# Mutating a nanobody against a YjgF family protein

The target is a bacterial putative translation initiation inhibitor of the YjgF family.

Target sequence: MGQGNYLYIAGQIGWDKDARIVSPDFATQFLQALDNVIAVVREAGGATEHIVKLLIFVTDLDAYRAATVAIGEGWRGRFGKYYPAMSLVKVAGLLEPGALVEIEGVAILP

Starting nanobody, numbered sequentially along the chain: DVQLVESGGGLVQPGGSLRLSCAASGFTFSRYTMGWFRQAPGKEREFIGAISENSDYTYYEVSEKGRFTISRDNSKNTLYLQMNSLRPEDTAVYYCAAAGSSRFFGEYDYWGQGTLVTVSS

Computed backbone of the complex, before any changes:
């Protein structure tokens, strides 16, 4: 655990700036939700290396497992080989209709 | 002791179809997510798509959507790739691969040696 100002990042889903779910595709939603988390951190003056914890909610584990290669490539393009502390869990549903993934997190800002 | 063996490759004309098979042995096939990849000469290996253990979910890269279909038959330990509307740019060595369910981010544990597909008039 680092020292500094803590940023608690509300759950982000795979939607665009107009609040539209970007795709029915799981991997596409995952990476958009991840980009939305990164955008929150950047608006607060941070970067991906300042993200220390993610909690990932998915509605379908089989979809996640089939998409792990695509997600892995997208992850490396954003984080390189950095991995914050993470959990991924299946939930019965998410609040926003059509959402397949929701990501919340914690960052420690410089 | 683990083997993945692709077959069904060959020469095909543009617009044609081809069905690739991947025969698996030496592991419990039904517990693995299976994927297809390809590598054209001078290019990096490219992910085509993957299918879950029980076929409940299939993922495709967007550029292959609609032309390629991945299926599996767990009773025969066999993975399939149906390729339609083939183009010269689909010319590549095609590989199947297997990933166990414990992987958090996708690396595949086992790989086949590949089967060559050539799309040419």
């Amino acid at each position: 655990m680092g020292q500094g100002n803590y940023l608690y990042i509300a759950g982000q889903i795979g939607w665009d700036k107009d609040a539209r779910i970007v795709s029915p595709d799981f991997a596409t939603q995952f990476l958009q939700a991840l980009d939305n988390v990164i955008a929150v951190v950047r608006e607060a003056g941070g970067a991906t290396e300042h993200i220390v914890k993610l909690l990932i909610f998915v509605t379908d584990l089989d979809a996640y497992r089939a998409a792990t290669v695509a997600i892995g490539e997208g992850w490396r393009g954003r984080f390189g080989k950095y991995y914050p502390a993470m959990s991924l869990v299946k939930v019965a549903g998410l609040l926003e209709p059509g959402a397949l993934v929701e990501i919340e997190g914690v960052a420690i800002l410089p | 002791d683990v083997q993945l063996v692709e077959s069904g490759g060959g020469l095909v004309q543009p617009g044609g179809s081809l069905r690739l098979s991947c025969a698996a042995s030496g592991f419990t096939f039904s517990r693995y997510t299976m994927g297809w990849f390809r590598q054209a000469p001078g290019k990096e290996r490219e992910f085509i798509g993957a299918i879950s253990e029980n076929s409940d979910y299939t993922y495709y890269e967007v550029s292959e959507k609609g032309r390629f279909t991945i299926s599996r038959d767990n009773s025969k330990n066999t993975l399939y790739l149906q390729m339609n509307s083939l183009r010269p740019e689909d010319t590549a060595v095609y590989y199947c691969a297997a990933a166990g369910s414990s992987r958090f981010f996708g690396e595949y544990d086992y790989w086949g040696q590949g089967t060559l597909v050539t799309v040419s008039s």

Every structure and binding outcome here comes from computation rather than experiment.

## The binder's CDR2 and CDR3 loops

Problem: Estimate whether R103→S/F104→I, in CDR3, improves, impairs or maintains binding.

Solution: It likely impairs binding. Neither this variant nor the starting nanobody can be placed reliably on the target, so contacts offer no explanation. The start remains the baseline, the best design so far.

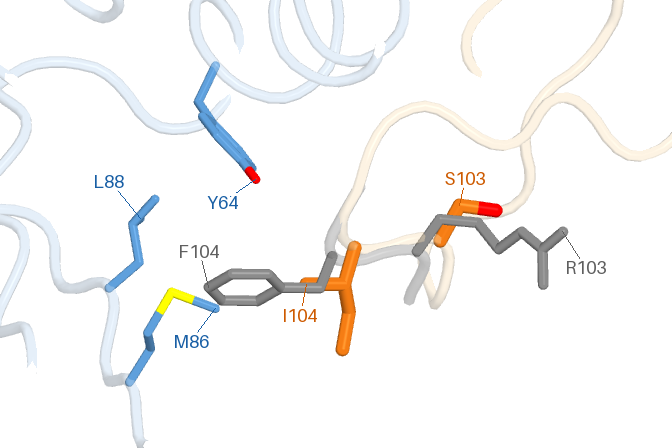
R103→S/F104→I is shown with old side chains in gray, new ones in orange, and target Y64, M86 and L88 in blue. In every panel, a dashed line is a polar contact in that particular model; only those that persist from model to model count as bonds in the text.

Problem: Does E53→L, in CDR2, weaken or strengthen binding?

Solution: It weakens predicted binding and is dropped. Leucine replaces a negative charge with hydrocarbon, but the pose stays uncertain, as does the cause.

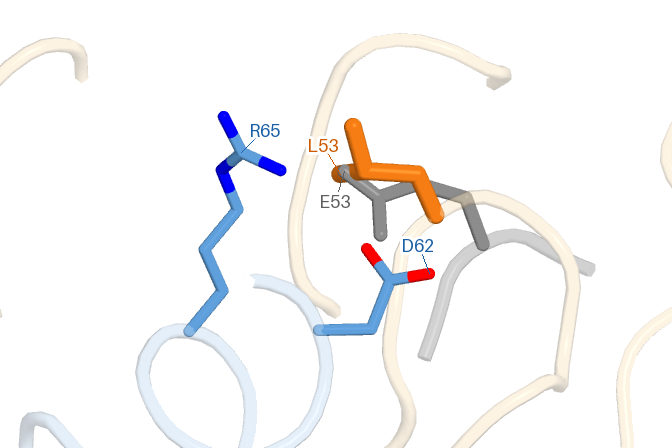
E53→L is shown with target D62 and R65.

Problem: Would you expect F105→V, in CDR3, to help the binder engage the target?

Solution: No, it should hinder engagement, so F105 stays. Valine offers less nonpolar surface than an aromatic ring, though without a dependable pose that reason is a guess.

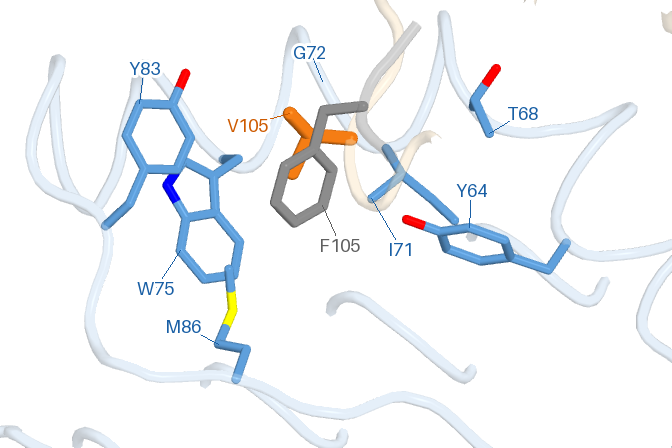
F105→V appears among target Y64, I71, W75 and Y83.

Problem: What happens to binding with A99→Y, in CDR3?

Solution: It is predicted to improve, and this variant becomes the baseline. The binder now takes a defined pose, with Y99 against target R65 and T68. The large ring probably reaches helix surface that alanine cannot.

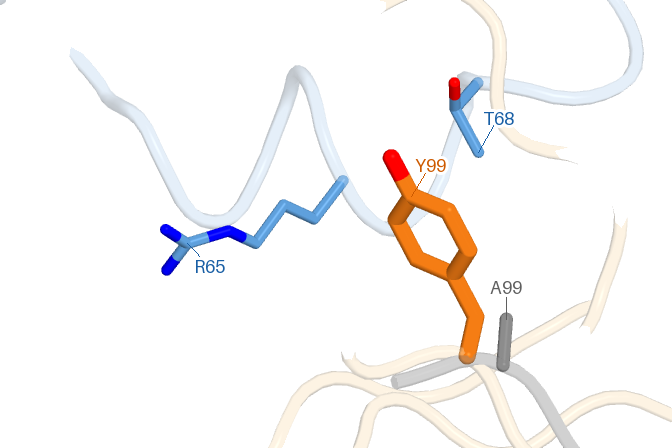
A99→Y is shown with target R65 and T68.

Problem: Is the CDR3 variant Y108→I going to bind worse?

Solution: Yes, it is predicted to, so Y108 stays. The tyrosine rests on target V69, whereas the variant has no reliable pose. A shorter, branched side chain may cover that valine poorly.

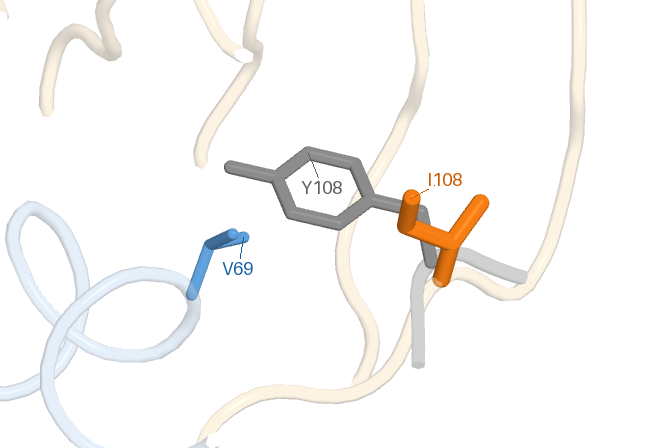
Y108→I is overlaid on the baseline pose beside target V69.

Problem: Would you expect T58→V/F104→I to loosen the binder's hold?

Solution: No, the modelled hold tightens, and both mutations join the baseline. CDR2 position 58 makes no lasting target contact with either side chain. I104 lies on target strand residues M86, S87 and L88, as F104 does, while binder F105 loses contact with target F30. These contacts do not explain the gain, and neither mutation can be credited alone.

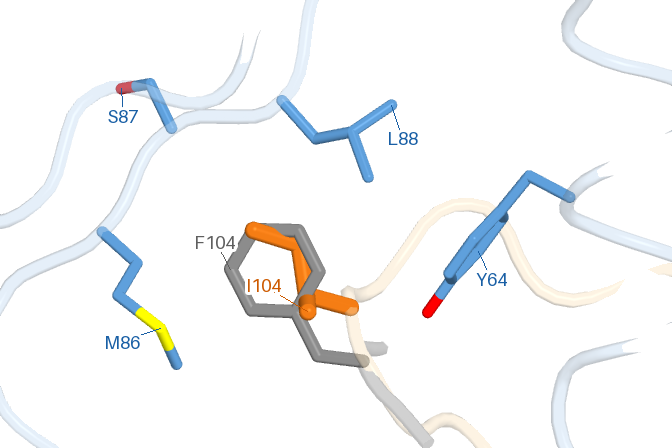
F104→I is shown with target Y64, M86, S87 and L88.

## Around target D60, D62 and R65

Problem: Estimate whether S30→N/E53→H improves, impairs or maintains binding.

Solution: It likely improves binding, and both mutations carry forward. CDR1 position 30 has no steady partner before or after. E53 puts a negative charge near target D62, whereas H53 hydrogen bonds to it. Trading repulsion for a bond is a plausible reason, and fits the earlier setback with leucine, which cannot make that bond. Still, H53 is not tested alone.

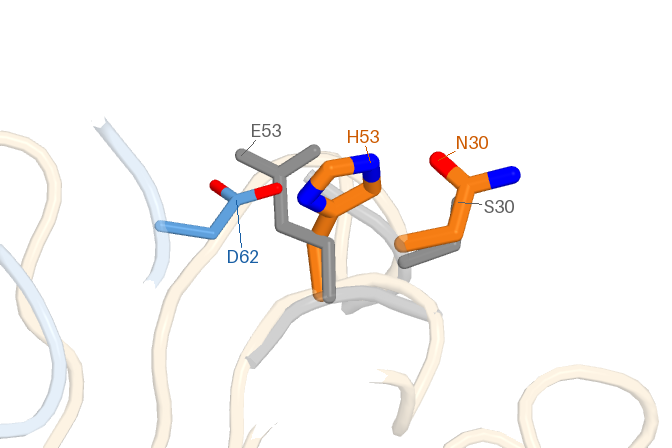
S30→N/E53→H is shown with target D62.

Problem: Does T33→W/Y108→N weaken or strengthen binding?

Solution: It greatly weakens predicted binding, so the baseline stands. T33, in CDR1, touches target R65 and Y108 covers target V69, but the variant cannot be placed with confidence. Added bulk at 33, the lost ring at 108, or both could be responsible.

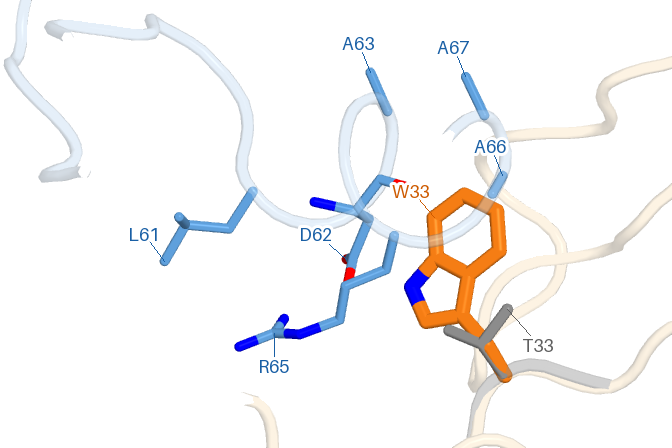
T33→W is overlaid on the baseline pose near target D62, R65 and A66.

Problem: Would you expect Y57→W, in CDR2, to help engagement?

Solution: No, it should hinder engagement severely, so Y57 stays. Tyrosine sits against target D60 and A63. Tryptophan keeps both contacts, reaches target D62 and hydrogen bonds to target D60. The contacts leave this loss unexplained: touching more need not mean fitting better.

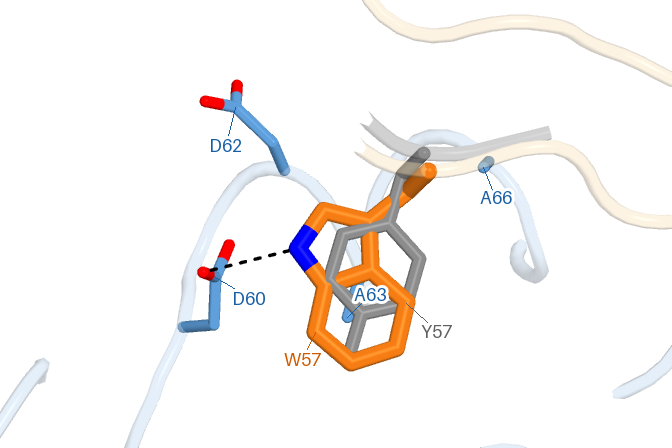
Y57→W is shown with target D60, D62, A63 and A66.

Problem: What happens to binding if we go with I104→P/F105→N?

Solution: Predicted binding gets much weaker, and the pair is discarded. In the baseline, I104 covers the target strand. F105 nestles among target I71, G72, W75, Y83 and M86, with a backbone hydrogen bond to target Y64. The variant has no dependable pose. Proline may distort the loop, and polar asparagine probably suits this largely nonpolar pocket poorly.

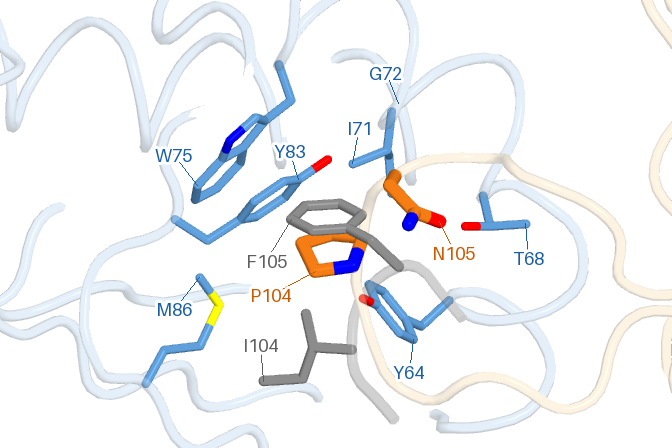
I104→P/F105→N appears among target Y64, I71, W75, Y83 and M86.

Problem: Is a variant with only T33→W going to bind worse?

Solution: Yes, far worse in the prediction, so T33 stays. Its contact with target R65 gives way to an uncertain pose even with Y108 intact. Tryptophan is probably too bulky for this spot against the helix.

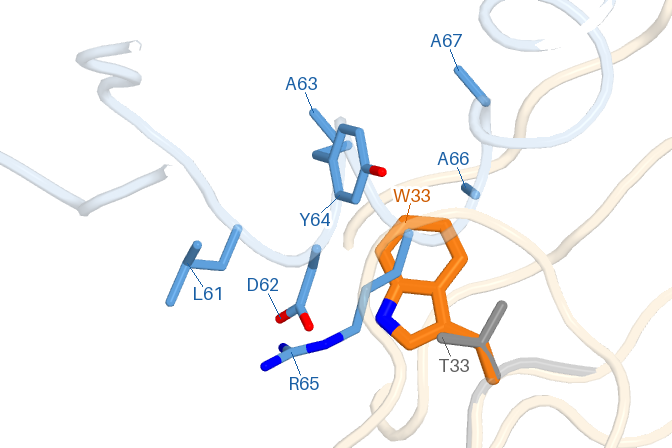
T33→W alone is overlaid on the baseline pose near target D62, Y64, R65 and A66.

## Along the target helix and its neighboring strand

Problem: Would you expect Y59→A/F105→M to loosen the binder's hold?

Solution: Yes, the computed hold loosens sharply, and neither mutation is kept. Y59, in CDR2, spans target A66, A67 and A70, of which alanine reaches only A66. M105 keeps the backbone bond and much of the pocket, gaining target F30 but losing target G72 and M86. Either change in packing could contribute.

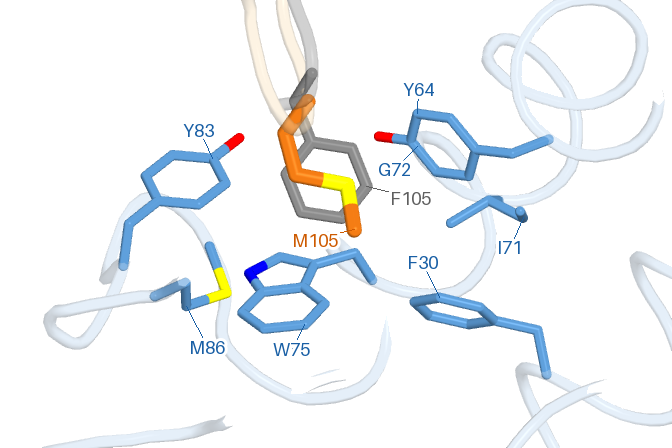
F105→M is shown with target F30, Y64, I71, W75 and Y83.

Problem: Estimate whether Y57→R improves, impairs or maintains binding.

Solution: It likely impairs binding severely and is dropped. The tyrosine's packing against target D60 and A63 is replaced by an unreliable pose. A positive charge looks attractive near aspartates, but this site may depend more on tyrosine's shape.

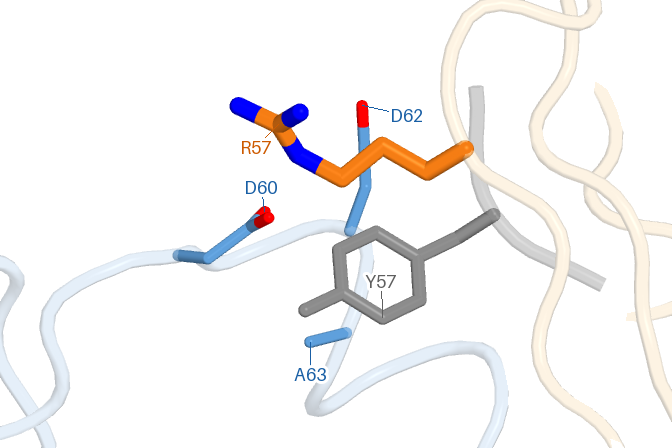
Y57→R is shown with target D60, D62 and A63.

Problem: Does Y59→F/F105→M weaken or strengthen binding?

Solution: It weakens predicted binding, leaving the baseline unchanged. F59 retains target A66, A67 and A70. M105 touches target F30, I71, W75 and Y83, but lacks the backbone bond to target Y64. The loss is milder than with Y59→A/F105→M, suggesting that a ring at 59 usefully covers the alanine patch. The remaining cost could come from methionine or the missing hydroxyl.

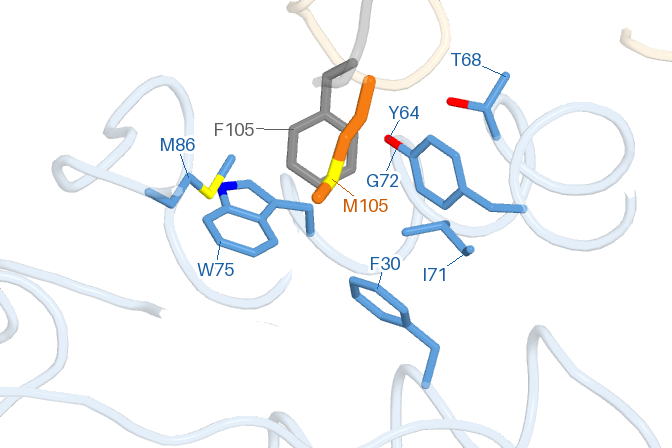
F105→M appears among target F30, Y64, T68, I71 and W75.

Problem: Would you expect Y99→L/I104→F to help engagement?

Solution: No, it should hinder engagement, and the pair is set aside. L99 still meets target R65 and T68, F104 still lies on target M86, S87 and L88, and binder G106 gains a backbone hydrogen bond to target T68. Nothing in these contacts accounts for the decline.

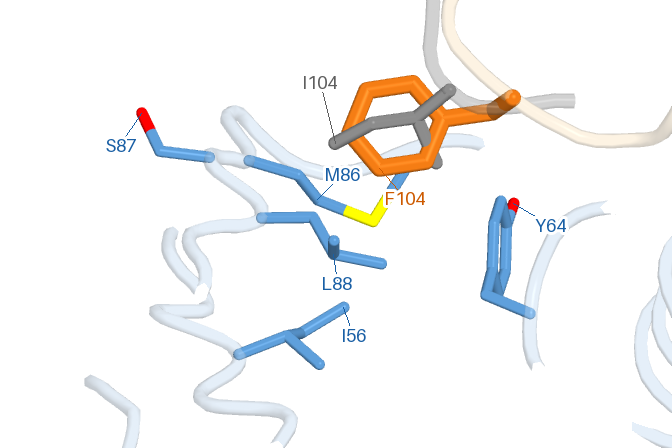
I104→F is shown with target I56, Y64, M86, S87 and L88.

Problem: What happens to binding with Y99→E?

Solution: It is predicted to get much weaker, so Y99 stays. Glutamate still touches target R65 and now hydrogen bonds to target T68. Elsewhere, binder F105 gains packing against target Y64, but Y59 loses target A67 and I104 loses target M86 and S87. The tyrosine ring may help seat the whole binder.

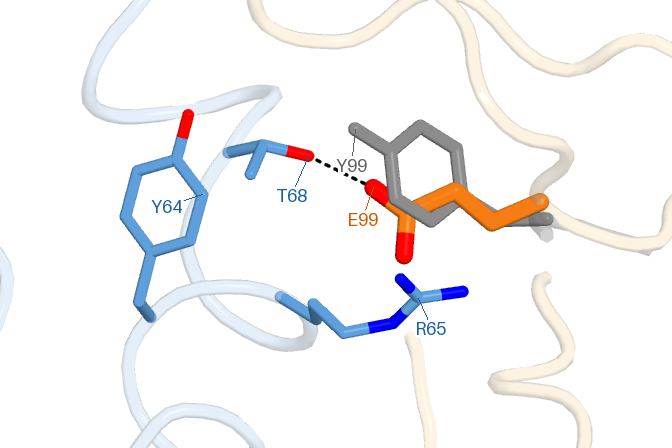
Y99→E is shown with target Y64, R65 and T68.

Problem: Is the Y57→S/I104→Y variant going to bind worse?

Solution: Yes, it is expected to bind far worse and is not kept. The baseline contacts, Y57 with target D60 and A63 and I104 with the target strand, give way to an uncertain pose. Serine removes a ring, while tyrosine brings bulk and a hydroxyl to a mostly nonpolar patch. Either could be costly.

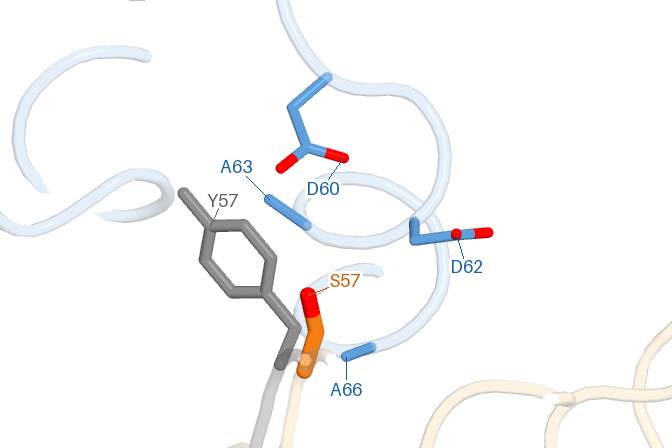
Y57→S is shown with target D60, D62, A63 and A66.

## The whole interface

The best design carries S30→N/E53→H/T58→V/A99→Y/F104→I. It is predicted to bind far better than the start, with moderate confidence in the modelled interface.

Final sequence: DVQLVESGGGLVQPGGSLRLSCAASGFTFNRYTMGWFRQAPGKEREFIGAISHNSDYVYYEVSEKGRFTISRDNSKNTLYLQMNSLRPEDTAVYYCAAYGSSRIFGEYDYWGQGTLVTVSS

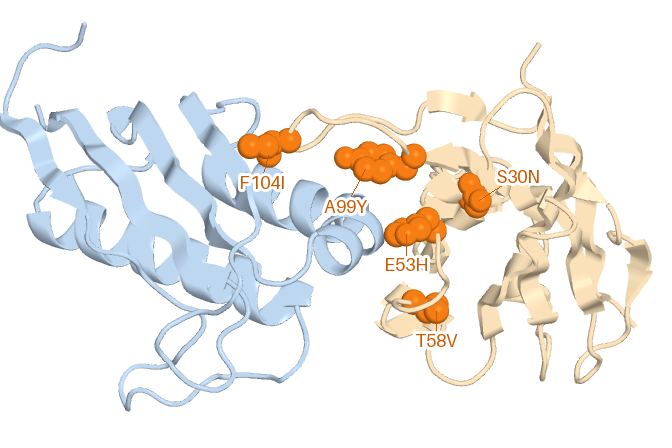
The final complex shows the target in pale blue and the binder in pale orange, with side chains that differ from the start as orange spheres.

The predictions favor aromatic cover along the target's helical face: Y57 on target D60 and A63, Y59 on the alanine patch, Y99 on target R65 and T68, and Y108 on target V69, which framework residues F37 and F47 also touch. Binder F105 fills the pocket around target I71, W75 and Y83, beside nonpolar I104 on the strand.

Close to the helix, the favored design has small side chains at binder positions 33, 50 and 52, and a hydrogen bond partner for target D62 at 53. Framework E61 remains near the like charge of target E73, with untested effect.

The predictions argue against tryptophan at binder position 33, against replacing Y57 even with a larger ring or a complementary charge, and against giving up the rings at 59, 99, 105 and 108.